In these notes the target is the Bacillus phage SPbeta YonK domain-containing protein, and the binder is an antibody Fv: a heavy chain (HC) and a light chain (LC), each numbered sequentially along the chain shown. The site poses a mixed chemical problem. Acidic target residues (Glu13, Asp17, Glu18, Asp36) lie close to greasy ones (Leu16, Tyr22, Val24, Val29, Phe35), with Lys39 as a nearby positive charge and Thr31 in a strand. A binder must satisfy charge, bury hydrophobic surface and pair with backbone, all at once. Every structure and every binding change described here is computed by a model; none has been measured.

Target: MAKRSNSFSVKGELNLDEGVVYEVKKDSVDTIPFFDILKEFNGKNVKISIVEDIEIVGIDAEEDEDEE

Starting design: VH: QVQLQQSGPELVRPGVSVKISCKGSGYDFSTSAMHWVKQSHAKSLEWIGVFATFLDTANYNQKFKGRATMTVDKSSSTAYMELARLTSEDSAIYYCARLDNSEGSIPGLEYWGQGTSVTVSS VL: DIVLTQSPASLAVSLGQRATISCRASESVSSSTLNFMNWFQQKPGQPPKLLISAASILLSGVPARFIGSGSGTDFSLNIHPVEEDDTAMYFCQQDRYSPYTFGGGTKLEIK

Folding the sequences together gives this model.
Amino acid sequence: MAKRSNSFSVKGELNLDEGVVYEVKKDSVDTIPFFDILKEFNGKNVKISIVEDIEIVGIDAEEDEDEE
Amino acid sequence: QVQLQQSGPELVRPGVSVKISCKGSGYDFSTSAMHWVKQSHAKSLEWIGVFATFLDTANYNQKFKGRATMTVDKSSSTAYMELARLTSEDSAIYYCARLDNSEGSIPGLEYWGQGTSVTVSS
Amino acid sequence: DIVLTQSPASLAVSLGQRATISCRASESVSSSTLNFMNWFQQKPGQPPKLLISAASILLSGVPARFIGSGSGTDFSLNIHPVEEDDTAMYFCQQDRYSPYTFGGGTKLEIK
Repeated sequence: MAKRSNSFSVKGELNLDEGVVYEVKKDSVDTIPFFDILKEFNGKNVKISIVEDIEIVGIDAEEDEDEE
Repeated sequence: QVQLQQSGPELVRPGVSVKISCKGSGYDFSTSAMHWVKQSHAKSLEWIGVFATFLDTANYNQKFKGRATMTVDKSSSTAYMELARLTSEDSAIYYCARLDNSEGSIPGLEYWGQGTSVTVSS
Repeated sequence: DIVLTQSPASLAVSLGQRATISCRASESVSSSTLNFMNWFQQKPGQPPKLLISAASILLSGVPARFIGSGSGTDFSLNIHPVEEDDTAMYFCQQDRYSPYTFGGGTKLEIK
């Protein structure tokens, strides 16, 4: 994937023992082989971001109105 | 193709240990976890634990912690489960099992060894 | 530990009819998006065979007459039409919380 950088991102349920992230779709679940992917980055300088997605607080557009 | 080949039957006396092997082939052993499951003649299945091979860590069912020891030898693609201080209640079939962790697979213990019979005789 | 209660313990079904096996969990094994309930078939002298993952997803090579459903604490496996080859033990198994646990099993016979 060539967007100037070699990057990987995924959102799903992490299973550390299995080394995967389960990417949830409407009526299916796909395994993303997280540890296999990490091995591809071995020895490279990387930035890693891991964020727990426990609450999704939506703010409707009316609260994002332009402030002038 | 994925295969899990376990060691043969064991007949042992109470109070000793048994060590069961499970050789994996047809997949990347180094990133795949190995589970161990006990099945007694009462039809009950009990999860013993999982060895996370990439992390080199084990997570045990508390019922077996302190008696069961799970290890791996990556160079031979072999997982081991040792059960200590055996009693007649440990007489069972012991399975190794794993999930398919390849891209696009679905969760669940899809691959099982053939089972290792352990008989603890008084 | 999450207790899985299967019913019935034993079931005899005529060829071509419907078999229904239920599995009740002592607490929910579902997240907002996933059901962590699996179904296994086991024939004598063989290890368990995974039929259904995530409550309703069939494994490759499993006939479409096996239908899993449910969420939360209540799950079922339906087999329709039942065939001679379906004589086996059936187990549910949850994998949301450690330790993973199994139901007590249901014996299905073709009468």

The starting design is the first working design. A variant replaces it only if it is predicted to bind better.

The opening variant combines HC aspartate 28 to tyrosine with HC serine 105 to tyrosine. It is predicted to bind worse, and the working design stands. HC Asp28, in CDR-H1, has a salt bridge with target Lys39, though it also sits near the like-charged Asp36. HC Ser105, in CDR-H3, hydrogen-bonds to target Thr31 through both backbone and side chain. The model cannot place either tyrosine reliably. Losing the charge that pairs with Lys39 may contribute, but the two changes cannot be separated.

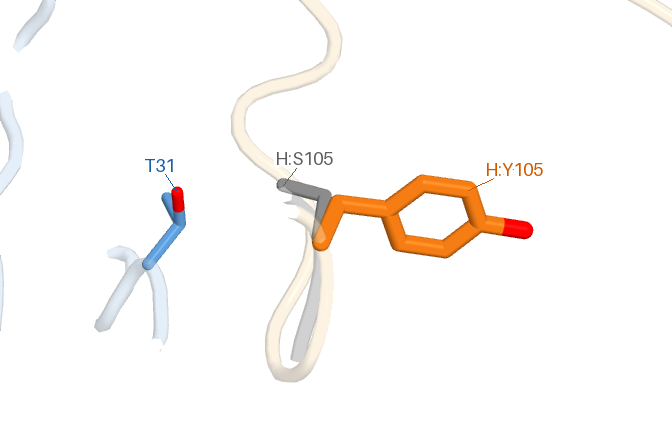
HC serine 105 to tyrosine near target Thr31, with the old side chain gray, the new one orange and the target blue. The close-ups each come from a single predicted structure, whose polar contacts are dashed; the text follows the consensus of the predictions, so the two can differ.

The next variant pairs HC serine 102 to leucine with HC serine 105 to isoleucine, both in CDR-H3. It is predicted to bind worse and is set aside. In the working design, HC Ser102 only grazes target Thr31, while HC Ser105 is well hydrogen-bonded to it. The variant's placement is uncertain, so its contacts cannot be read. One plausible factor is that both changes swap small polar side chains for greasy ones that cannot hydrogen-bond.

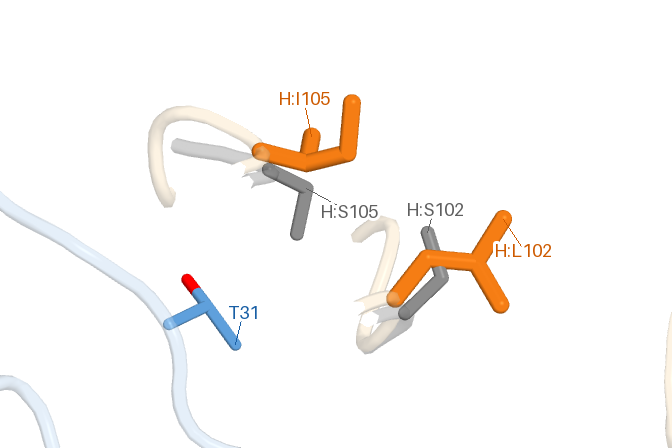
HC serine 105 to isoleucine and HC serine 102 to leucine, with target Thr31.

Now consider HC threonine 31 to serine with LC leucine 34 to histidine. This variant is predicted to bind about as well as the working design, which is kept. HC Thr31, in CDR-H1, hydrogen-bonds to target Asp36 and packs against Asp36 and Lys39; serine makes only slight contact with Glu18 and Asp36. LC Leu34, in CDR-L1, packs against Glu13, Tyr22, Val24 and Val29, of which histidine keeps only Val29. The HC Asp28 salt bridge with Lys39 disappears too. These losses do not explain why the prediction barely moves.

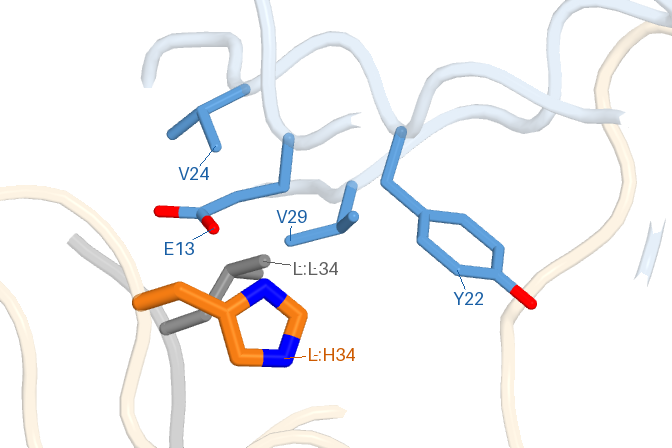
LC leucine 34 to histidine, with target Glu13, Tyr22, Val24 and Val29.

Here HC leucine 55 becomes arginine and LC leucine 34 becomes aspartate. The pair is predicted to bind far worse, so neither change is carried forward. HC Leu55, in CDR-H2, packs on target Leu16 and Phe35. Both changes put charge where a greasy side chain had been, and the aspartate would also lie near the acidic Glu13. That mismatch likely accounts for much of the damage, although the variant has no trustworthy predicted position and the changes are not isolated.

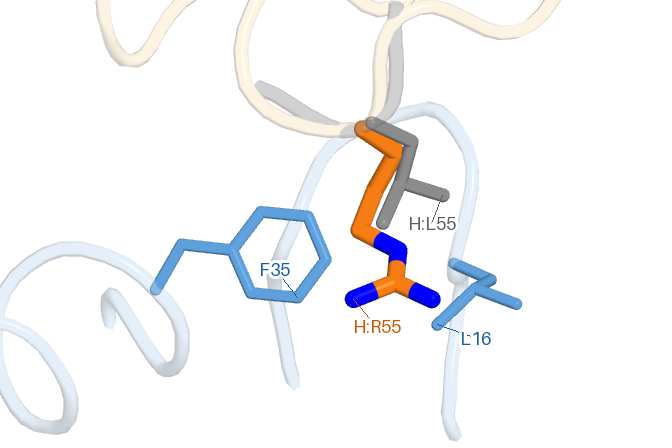
HC leucine 55 to arginine, laid onto the earlier design's pose, with target Leu16 and Phe35.

This variant takes HC threonine 31 to isoleucine and HC serine 102 to proline. It is predicted to bind worse, and the working design is unchanged. Isoleucine resembles threonine in size but lacks its hydroxyl, so it cannot hydrogen-bond to target Asp36 through its side chain. That may matter, but the uncertain placement and the proline at HC 102 leave the cause open.

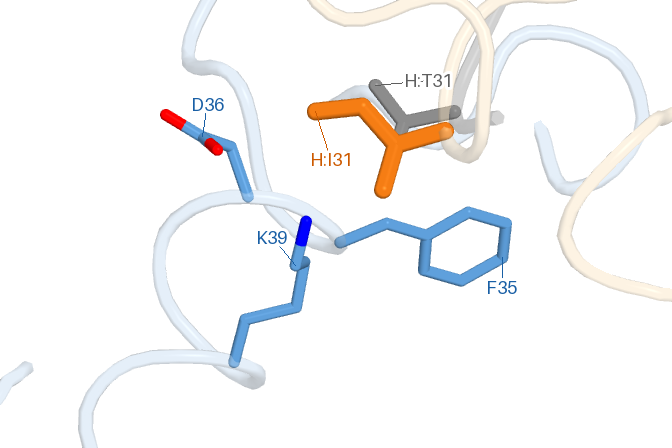
HC threonine 31 to isoleucine, with target Phe35, Asp36 and Lys39.

Next come HC alanine 52 to serine, in CDR-H2, and LC phenylalanine 36 to tyrosine, in CDR-L1. Together they are predicted to bind better, and both enter the working design. HC Ser52 packs on target Asp17 just as alanine did. LC Phe36 packs on Glu13, whereas LC Tyr36 hydrogen-bonds to it. A hydroxyl facing an acidic residue is a sensible match and probably helps, though the pair is tested only together.

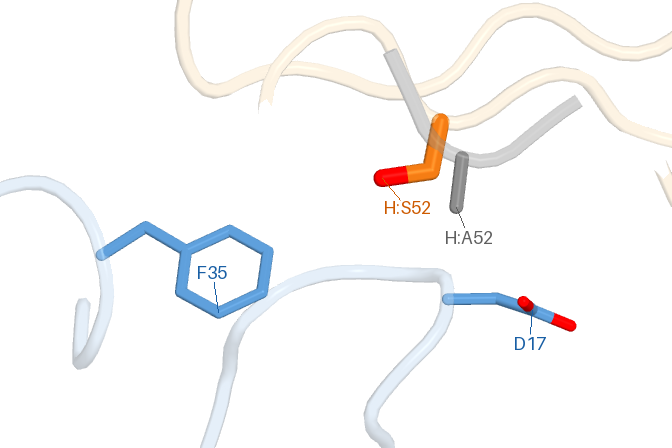
HC alanine 52 to serine, with target Asp17 and Phe35.

With that working design, HC serine 102 changes to threonine and HC serine 105 to isoleucine. The variant is predicted to bind worse and is not adopted. HC Thr102 still makes only marginal contact with target Thr31. HC Ile105 keeps the backbone hydrogen bonds to Thr31 but loses the one made by the serine side chain. That loss may contribute to the weaker prediction.

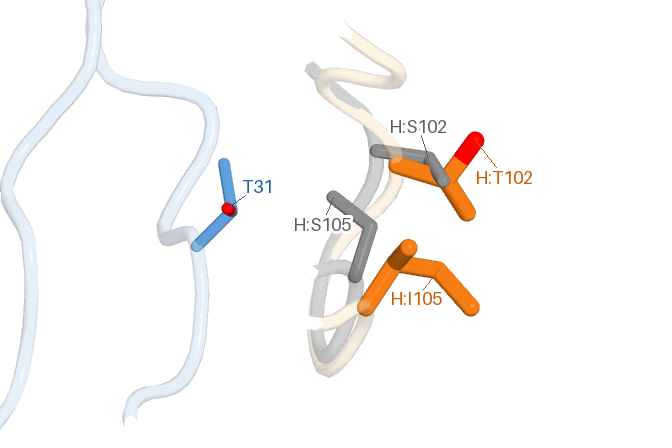
HC serine 105 to isoleucine and HC serine 102 to threonine, with target Thr31.

Another variant joins HC phenylalanine 54 to methionine, in CDR-H2, with HC serine 105 to aspartate. It is predicted to bind worse, and the working design stays. HC Phe54 packs on target Phe35 and Lys39; methionine keeps only Phe35. HC Asp105 retains the backbone hydrogen bonds to Thr31, but not the side-chain one. Either loss could play a part, as could an added negative charge against a largely acidic site.

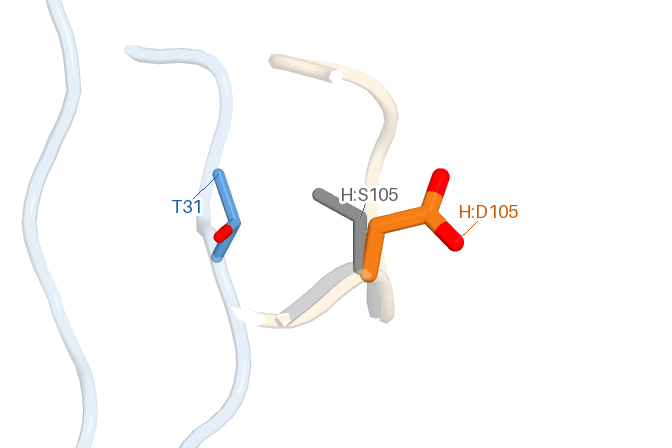
HC serine 105 to aspartate, with target Thr31.

HC leucine 55 to phenylalanine is then combined with HC glycine 104 to asparagine. This variant is predicted to bind worse and is dropped. HC Phe55 still packs on target Leu16 and Phe35, and HC Asn104 keeps its backbone pairing with Thr31. HC Ser52 loses its packing on Asp17, but the contacts offer no full explanation.

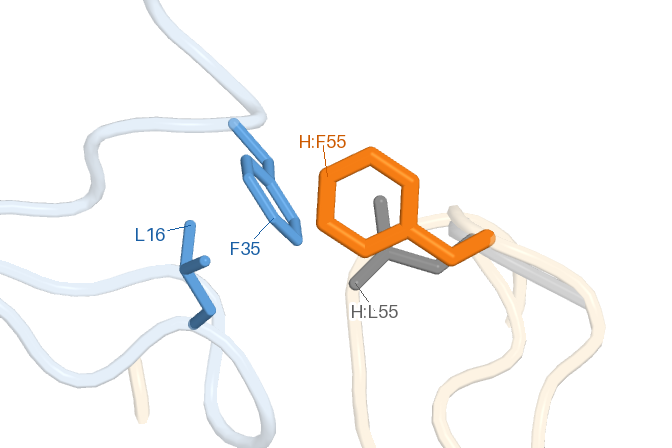
HC leucine 55 to phenylalanine, with target Leu16 and Phe35.

HC threonine 31 to serine returns, now beside HC glutamate 103 to arginine in CDR-H3. The variant is predicted to bind about as well as the working design, which is retained. HC Ser31 keeps the hydrogen bond to target Asp36 but gives up packing on Phe35, Asp36 and Lys39. The HC Asp28 salt bridge with Lys39 is also lost. HC Arg103 packs on Pro33 as glutamate did. Serine again looks tolerable at HC 31, with no predicted gain.

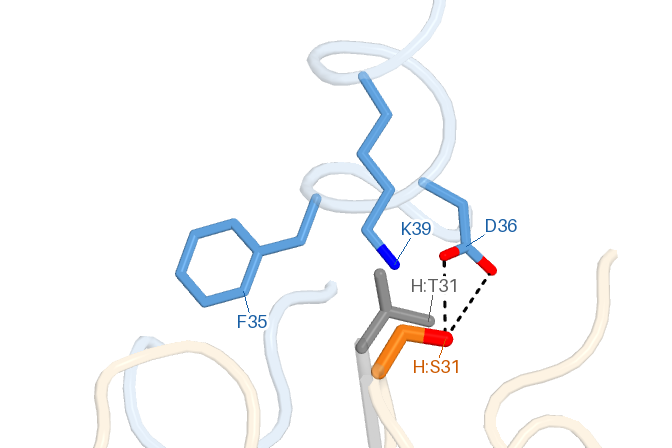
HC threonine 31 to serine, with target Phe35, Asp36 and Lys39.

HC serine 105 to tyrosine is now tried with LC leucine 34 to histidine. Together they are predicted to bind worse, and neither is kept. HC Tyr105 preserves the backbone hydrogen bonds to target Thr31 but not the side-chain one. LC His34 packs only on Val29, losing Tyr22 and Val24. Since histidine appeared in an earlier variant without a predicted penalty, its reduced packing is not a sufficient explanation by itself.

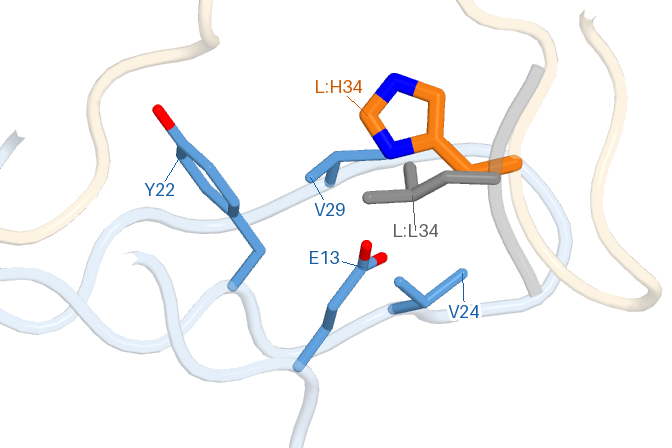
LC leucine 34 to histidine, with target Glu13, Tyr22, Val24 and Val29.

HC proline 107 to methionine, in CDR-H3, accompanies LC leucine 34 to isoleucine. The variant is predicted to bind better, and both changes join the working design. HC Met107 still packs on target Tyr22 and Val29 and gains a backbone-to-backbone hydrogen bond with Val29. LC Ile34 packs on Glu13, Tyr22, Val24 and Val29. Keeping greasy side chains against this patch plausibly helps. The HC Ser105 side-chain hydrogen bond to Thr31 vanishes here, so it is not indispensable.

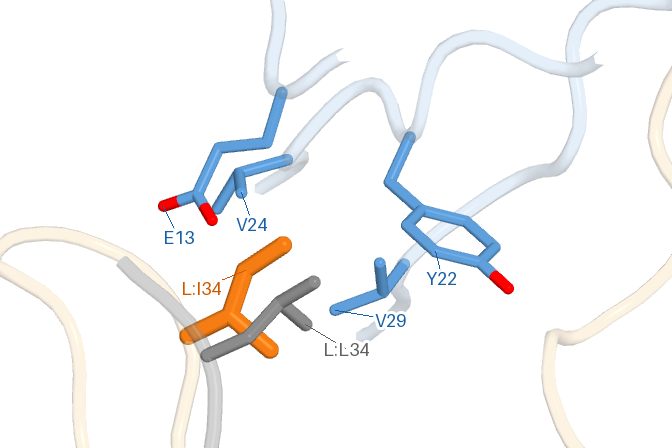
LC leucine 34 to isoleucine, with target Glu13, Tyr22, Val24 and Val29.

On this updated design, HC leucine 55 becomes phenylalanine and HC glutamate 103 becomes isoleucine. The variant is predicted to bind worse and is not carried forward. HC Phe55 still packs on target Leu16 and Phe35, HC Ile103 still packs on Pro33, and LC Ile57 even gains packing on Val29. The contacts do not reveal the cost.

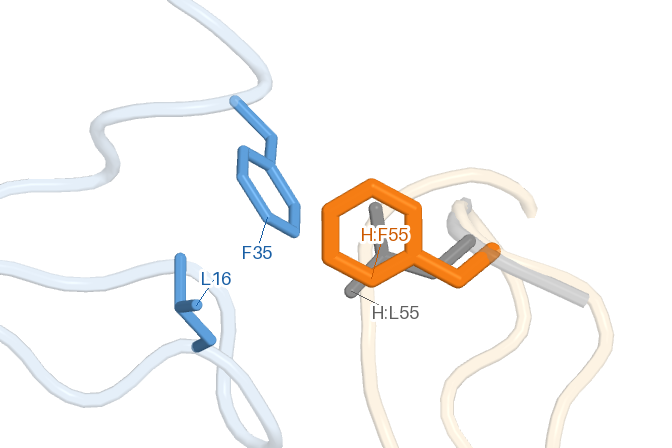
HC leucine 55 to phenylalanine, with target Leu16 and Phe35.

HC glutamate 103 to arginine is next paired with HC isoleucine 106 to threonine, both in CDR-H3. The variant is predicted to bind better, and both changes are adopted. HC Arg103 keeps its packing on target Pro33. HC Ile106 makes only light contact with the strand residues around Val29, whereas the HC Thr106 side chain hydrogen-bonds to the Val29 backbone. That new bond may outweigh the loss of HC Met107's backbone bond to Val29 and LC Tyr36's packing on Glu13.

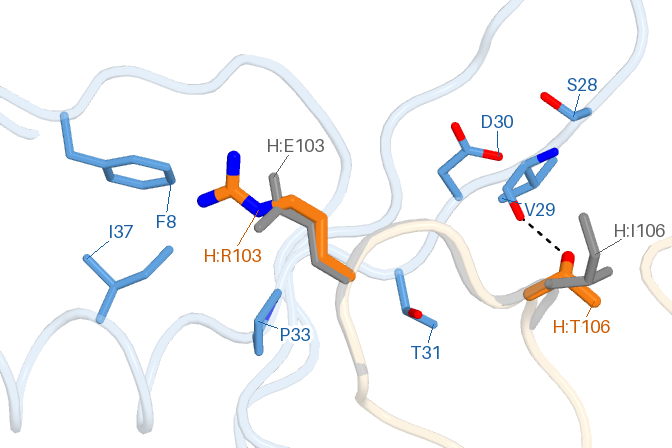
HC glutamate 103 to arginine and HC isoleucine 106 to threonine, with target Phe8, Ser28, Val29, Asp30, Thr31, Pro33 and Ile37.

Finally, HC asparagine 59 to arginine, in CDR-H2, meets LC isoleucine 34 to tyrosine. The pair is predicted to bind far worse, and the working design remains. HC Asn59 hydrogen-bonds to target Asp17; arginine forms a salt bridge with it instead. LC Tyr34 packs on Glu13, Tyr22 and Val29 and hydrogen-bonds to the Glu23 backbone, but loses Val24. HC Ser52's packing on Asp17, HC Leu99's on Tyr22 and HC Asp100's backbone bond to Thr31 also go. Attractive new contacts do not guarantee a better prediction, and these do not explain so large a drop.

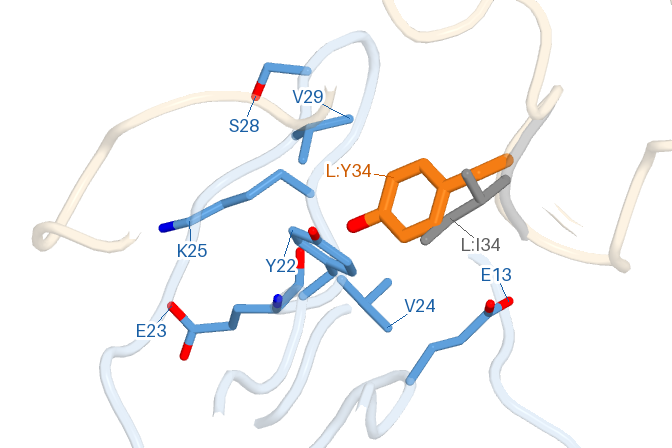
LC isoleucine 34 to tyrosine, with target Glu13, Tyr22, Glu23, Val24, Lys25, Ser28 and Val29.

The overall best is therefore the working design carrying HC Ser52, Arg103, Thr106 and Met107, and LC Ile34 and Tyr36. It is predicted to bind far better than the starting design, with moderate confidence in its modelled interface.

Final design: VH: QVQLQQSGPELVRPGVSVKISCKGSGYDFSTSAMHWVKQSHAKSLEWIGVFSTFLDTANYNQKFKGRATMTVDKSSSTAYMELARLTSEDSAIYYCARLDNSRGSTMGLEYWGQGTSVTVSS VL: DIVLTQSPASLAVSLGQRATISCRASESVSSSTINYMNWFQQKPGQPPKLLISAASILLSGVPARFIGSGSGTDFSLNIHPVEEDDTAMYFCQQDRYSPYTFGGGTKLEIK

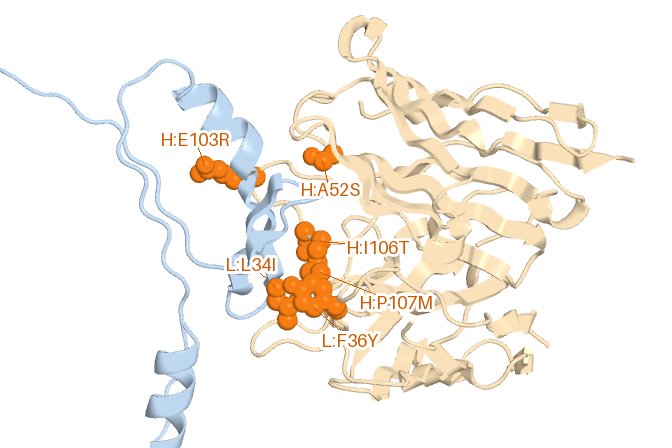
The whole final complex, target pale blue and binder pale orange, with side chains that differ from the start as orange spheres.

What does this target want from a binder? The predictions favor a greasy, uncharged side chain at LC 34, facing Tyr22 and Val24: isoleucine is in the best design, while the variants with aspartate or tyrosine fare far worse. They favor leucine at HC 55, against Leu16 and Phe35; variants with arginine or phenylalanine there all do worse. At HC 107, methionine suits the patch formed by Tyr22 and Val29.

Polar groups belong where they can meet a partner: tyrosine at LC 36 for Glu13, threonine at HC 106 for the Val29 backbone, and asparagine at HC 59 for Asp17. At HC 31, threonine or serine is tolerated beside Asp36, while the isoleucine variant is worse. Serine at HC 105 is the safest choice beside Thr31, since every variant replacing it is predicted to be worse. Arginine is acceptable at HC 103, next to Pro33.

The things to avoid are charge in the greasy patches and bulky or greasy replacements at HC 105. Because every variant carries two changes, these lessons about single positions remain inferences, and testing the changes one at a time would sharpen them.